The target was a YD repeat-containing protein from Prevotellaceae.

Target sequence: MVIAMCLSTVSSYAANNQSEAQKVEYRYEYDEQGRLAFKEMLSWDEATQQWQKSSRLTYKYFKNGYNEEVSQWNADKQTYDIPSQVTLYRSQAPNLTTVKTYKMNEAHDNMYLTSRTVVMEPLDAYLLALK

Starting nanobody, numbered sequentially rather than by an antibody scheme: DVQLVESGGGLVQPGGSLRLSCAASGFTWSNVLLSWFRQAPGKEREFIGAINWNGDVEYYAVSEKGRFTISRDNSKNTLYLQMNSLRPEDTAVYYCAALDGTITTQSPEFYHYWGQGTLVTVSS

All structures and binding effects here were computed and would need experiments to confirm them.

## Mutant 1: Ile103→Glu and Gln106→Gly

Together, Ile103→Glu and Gln106→Gly in the nanobody's CDR3 were predicted to diminish binding sharply, so the starting design remained the reference, the best so far. Ile103 had rested against target Glu69, Pro83, Val86 and Met111, and Gln106 against target Asn110. The mutant could not be placed reliably. An acid beside Glu69 or a more flexible loop could have been responsible.

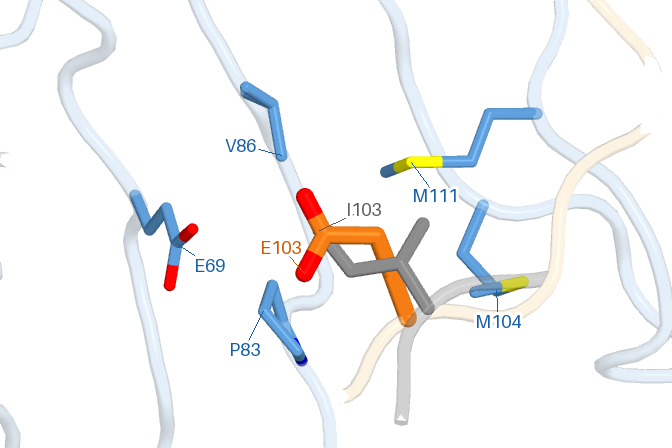
Ile103→Glu near target Glu69, Pro83, Val86 and Met111, with the old side chain gray, the new one orange and target residues blue. Each close-up shows one of several predicted models, with close polar atoms joined by dashes; only those that persist from model to model count as bonds in the text.

## Mutant 2: Thr105→Asn

With Thr105→Asn in CDR3, the nanobody was predicted to bind worse, and the replacement was dropped. Thr105 had only grazed target Asp109, Asn110 and Met111, and the mutant gave no trustworthy complex, so the contacts left the loss unexplained.

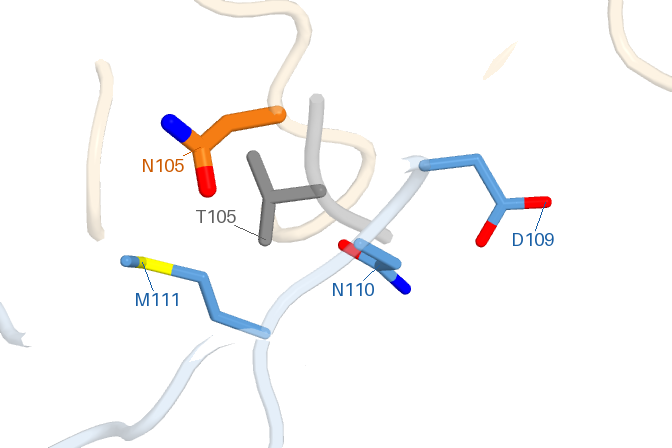
Thr105→Asn beside target Asp109, Asn110 and Met111.

## Mutant 3: Phe110→Pro

The CDR3 mutant Phe110→Pro was predicted to bind far worse than the reference. The phenyl ring had covered a hydrophobic patch formed by target Val86, Leu88, Tyr102 and Met111. No dependable arrangement emerged with proline, which probably could not span that surface and may also have strained the loop.

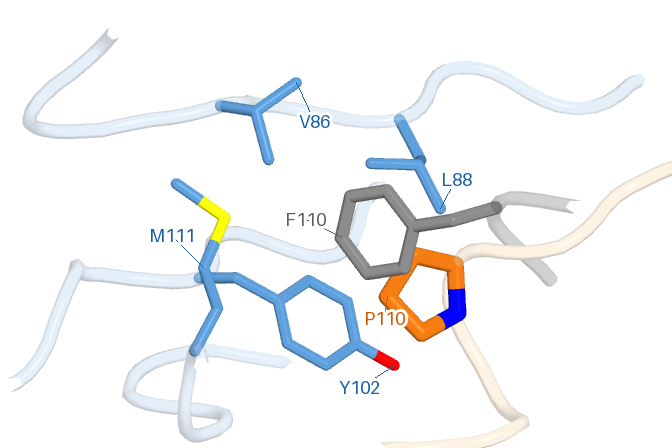
Phe110→Pro with target Val86, Leu88, Tyr102 and Met111.

## Mutant 4: Thr104→Lys

Thr104→Lys in CDR3 left predicted binding about the same and was not kept. Lysine lay against target Asp109 as threonine had, forming no salt bridge despite the opposite charges. Elsewhere, binder Asp100 gained a salt bridge to target Lys60 while binder Tyr59 in CDR2 lost contact with Asp109, changes that may have offset each other.

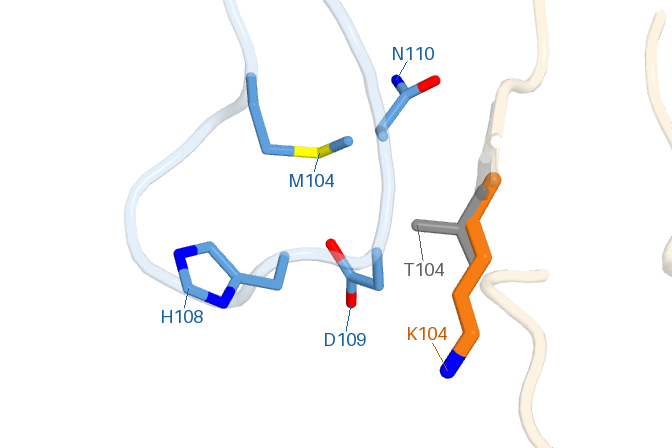
Thr104→Lys near target Met104, His108, Asp109 and Asn110.

## Mutant 5: Glu109→Trp

Glu109→Trp, also in CDR3, was predicted to diminish binding greatly. The glutamate had leaned on target Leu88 and Lys100, with a salt bridge to that lysine and a hydrogen bond to target Tyr102. The mutant's placement was uncertain, but tryptophan could not supply the charge pair and was perhaps too bulky.

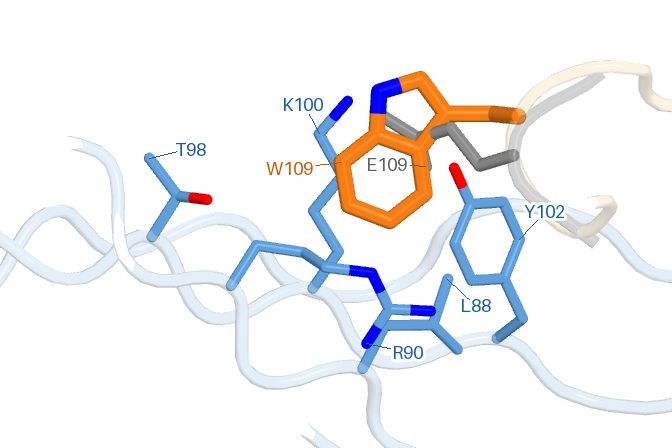
Glu109→Trp among target Leu88, Arg90, Lys100 and Tyr102.

## Mutant 6: Ser107→His and His112→Ile

Carrying both Ser107→His and His112→Ile in CDR3, this mutant was predicted to bind better and became the reference. Ser107 had only brushed the target, whereas histidine reached target Tyr102 and hydrogen-bonded to the backbone of target Met111. Binder Ile112 met target Phe62 as His112 had, now with a wholly nonpolar side chain. Either replacement could have supplied the gain.

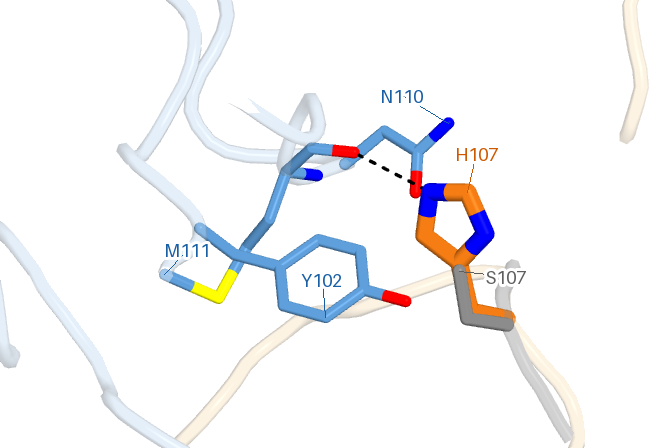
Ser107→His beside target Tyr102, Asn110 and Met111.

## Mutant 7: Phe110→Ser

On the new reference, Phe110→Ser was predicted to diminish binding severely. Binder Phe110 had still occupied the patch around target Val86 and Leu88, and the serine mutant could not be positioned with confidence. Since serine lacks proline's backbone constraints, loss of the large hydrophobic ring was the likelier common cause.

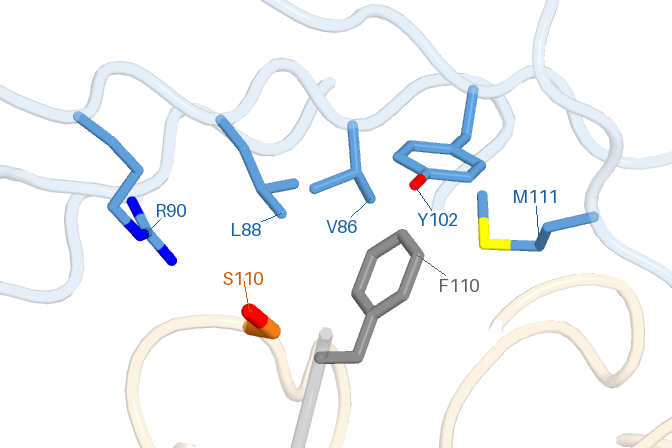
Phe110→Ser facing target Val86, Leu88, Tyr102 and Met111.

## Mutant 8: Glu109→Asp

Predicted binding hardly moved with Glu109→Asp, and the reference kept its glutamate. The shorter acid no longer nestled against target Leu88 and Lys100, but it retained the salt bridge and made a hydrogen bond to target Tyr102 that this reference lacked. Binder Thr105 gained a hydrogen bond to target Asn110, while binder Asp100 and Thr104 lost theirs to target Lys60 and His108, respectively. Charge seemed to matter more here than length.

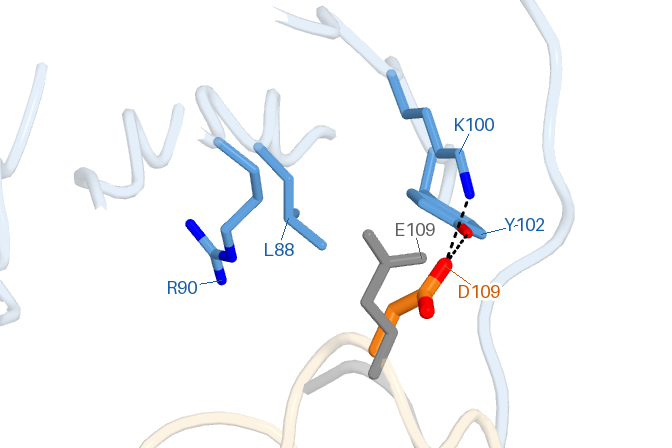
Glu109→Asp with target Leu88, Arg90, Lys100 and Tyr102.

## Mutant 9: Ile103→Val and Phe110→Val

The nanobody with Ile103→Val and Phe110→Val was predicted to bind much worse, and its complex could not be modelled reliably. Ile103 had touched target Glu69, Pro83 and Val86, and Phe110 the adjoining hydrophobic patch. Both replacements stayed nonpolar but shrank, suggesting that size mattered at one or both positions.

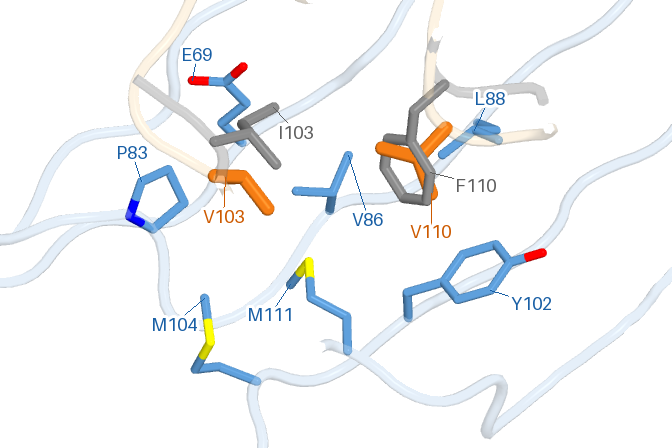
Ile103→Val and Phe110→Val near target Glu69, Pro83, Val86, Leu88 and Tyr102.

## Mutant 10: His107→Glu and Glu109→Trp

Combining His107→Glu with Glu109→Trp was predicted to diminish binding steeply. The pair removed the histidine that met target Tyr102 and Met111 and the acid that paired with target Lys100, and no credible complex resulted. Glu109→Trp had been very costly alone, so little could be concluded about Glu107.

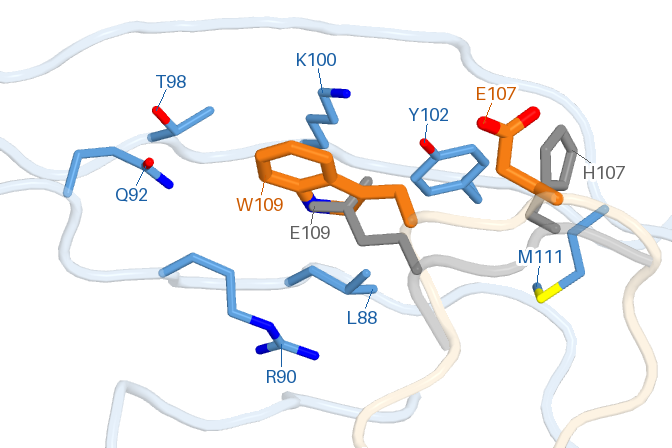
His107→Glu and Glu109→Trp with target Leu88, Lys100, Tyr102 and Met111.

## Mutant 11: Gly101→Gln and Glu109→Trp

Gly101→Gln in CDR3 plus Glu109→Trp gave a mutant predicted to bind far worse. Binder Gly101 had scarcely reached target Lys60, and the new contacts were too uncertain to read. Losing the salt bridge to target Lys100 was again a plausible cause, leaving the glutamine's own effect unknown.

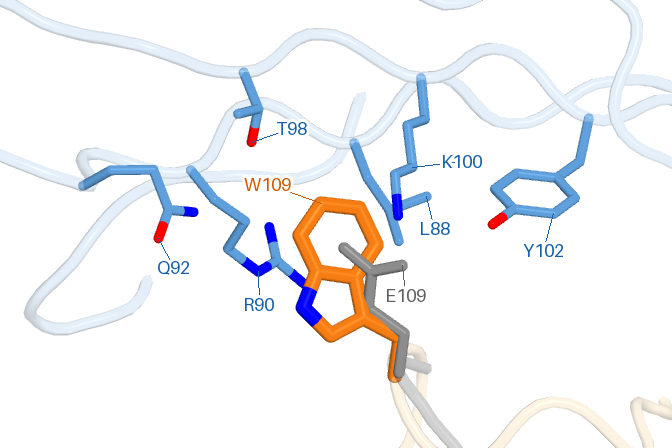
Glu109→Trp near target Leu88, Arg90, Lys100 and Tyr102.

## Mutant 12: Gln106→His

Gln106→His was predicted to boost binding and was carried forward. Like glutamine, histidine sat against target Asn110 and made a backbone hydrogen bond to it. The differences lay nearby: binder Ile103 reached target Met111 and binder Thr105 hydrogen-bonded to Asn110, while binder Thr104 lost its bond to the backbone of target His108. The ring may have helped indirectly, by shifting how CDR3 settled.

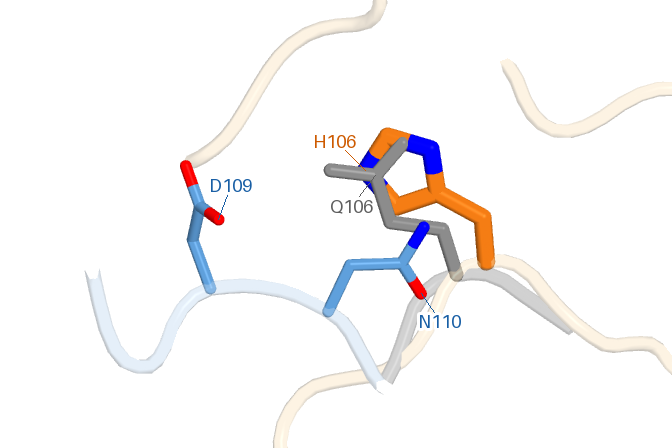
Gln106→His beside target Asp109 and Asn110.

## Mutant 13: Ile103→Tyr

With Ile103→Tyr the nanobody was predicted to bind far better, making this the new reference. Isoleucine had contacted target Glu69, Pro83 and Met111. Tyrosine gave up Glu69, kept the other two and added target Val86 and Met104, so its broad ring probably filled this nonpolar surface more completely. Binder Asp100 also came to rest against target Lys60, forming a salt bridge.

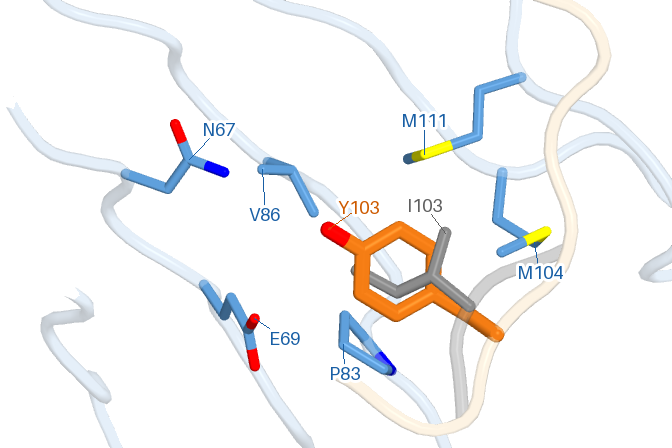
Ile103→Tyr among target Glu69, Pro83, Val86, Met104 and Met111.

## Mutant 14: Tyr103→Arg

Tyr103→Arg was predicted to diminish binding heavily, so tyrosine stayed. No reliable placement was found for this mutant. Arginine had ample length, but its charged tip presumably suited the nonpolar surface of target Pro83, Val86, Met104 and Met111 much less well than the aromatic ring had.

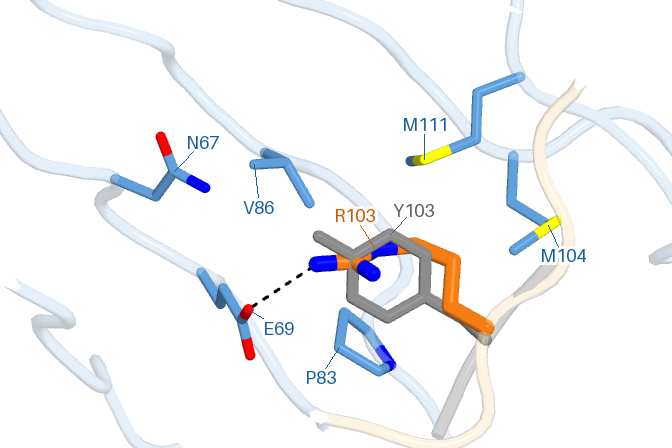
Tyr103→Arg with target Glu69, Pro83, Val86, Met104 and Met111.

## Mutant 15: Ile112→Val

The Ile112→Val mutant was predicted to bind about as well as the reference, which was retained. Both side chains lay against target Phe62, suggesting that this contact did not depend on isoleucine's extra carbon.

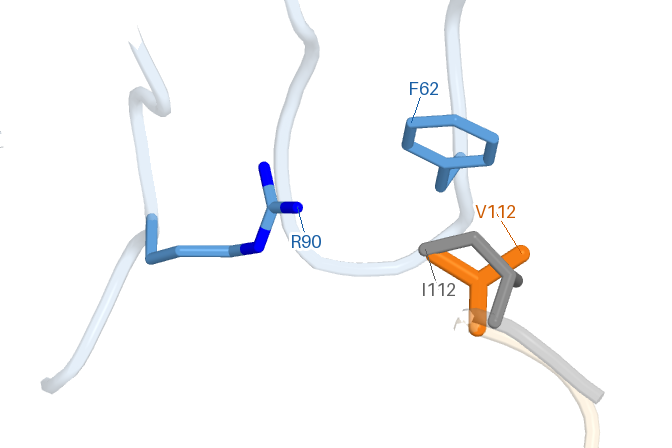
Ile112→Val near target Phe62 and Arg90.

## Mutant 16: Asp100→Glu and His106→Arg

The CDR3 pair Asp100→Glu and His106→Arg was predicted to diminish binding and was set aside. Binder Glu100 still touched target Lys60 and kept the backbone hydrogen bond, but lost the salt bridge. Binder Arg106 preserved the contacts with target Asn110 and added a salt bridge to target Asp109. The new charge pair may have been worth less than the old, although neither replacement was tested alone.

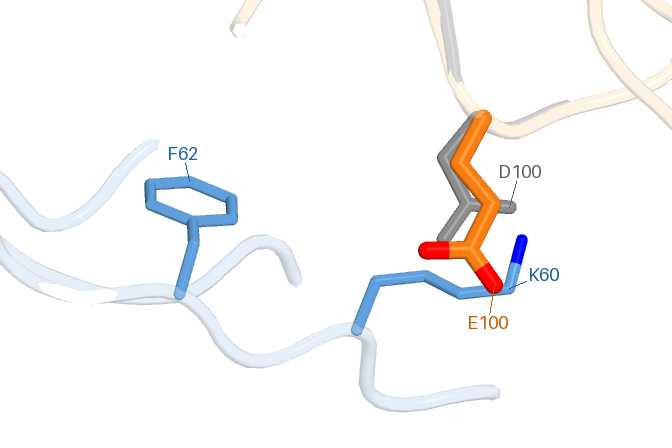
Asp100→Glu beside target Lys60 and Phe62.

## Mutant 17: His107→Ile

His107→Ile made little difference to predicted binding, and histidine was kept. Isoleucine maintained contact with target Tyr102 and traded the hydrogen bond to the backbone of target Met111 for packing against that residue. Binder Glu109 lost its packing against target Lys100, though not the salt bridge. Nonpolar contact apparently could stand in for the hydrogen bond.

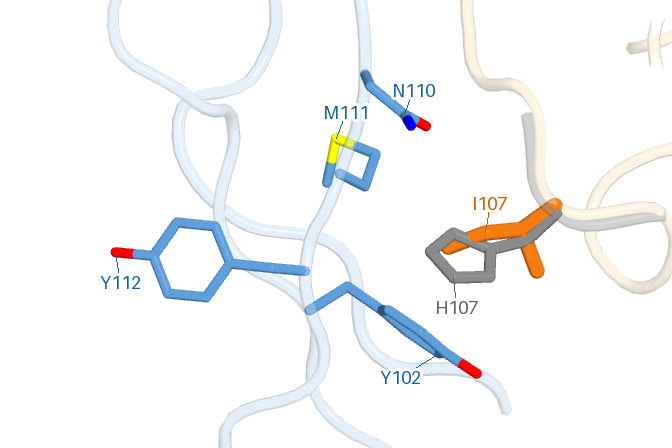
His107→Ile with target Tyr102, Asn110, Met111 and Tyr112.

## The best design and what the predictions favored

Mutant 13 ranked highest and was predicted to bind far better than the start, with a confidently modelled interface. It carried Ile103→Tyr, Gln106→His, Ser107→His and His112→Ile.

Final sequence: DVQLVESGGGLVQPGGSLRLSCAASGFTWSNVLLSWFRQAPGKEREFIGAINWNGDVEYYAVSEKGRFTISRDNSKNTLYLQMNSLRPEDTAVYYCAALDGTYTTHHPEFYIYWGQGTLVTVSS

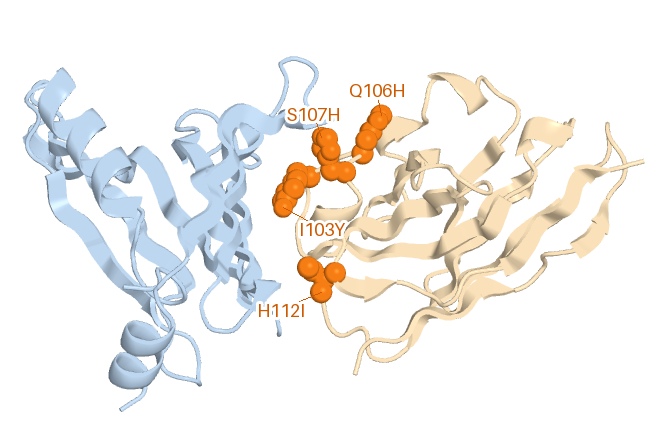
The whole final complex, with the target pale blue, the binder pale orange and the side chains that differ from the start as orange spheres.

The predictions favored a CDR3 that laid two aromatic rings across the target's hydrophobic surface: Tyr103 on target Pro83, Val86, Met104 and Met111, and Phe110 on target Val86, Leu88, Tyr102 and Met111. Acids faced the target's lysines, with either Glu or Asp at binder position 109 for target Lys100 and, less certainly, Asp at binder position 100 for target Lys60.

Around that core, histidine was preferred to glutamine at binder position 106, beside target Asn110. Binder position 107 accepted His or Ile against target Tyr102, and position 112 accepted Ile or Val against target Phe62.

The predictions argued against a charged side chain at binder position 103, a small one in place of Phe110, tryptophan in place of the acid at 109, and asparagine in place of Thr105.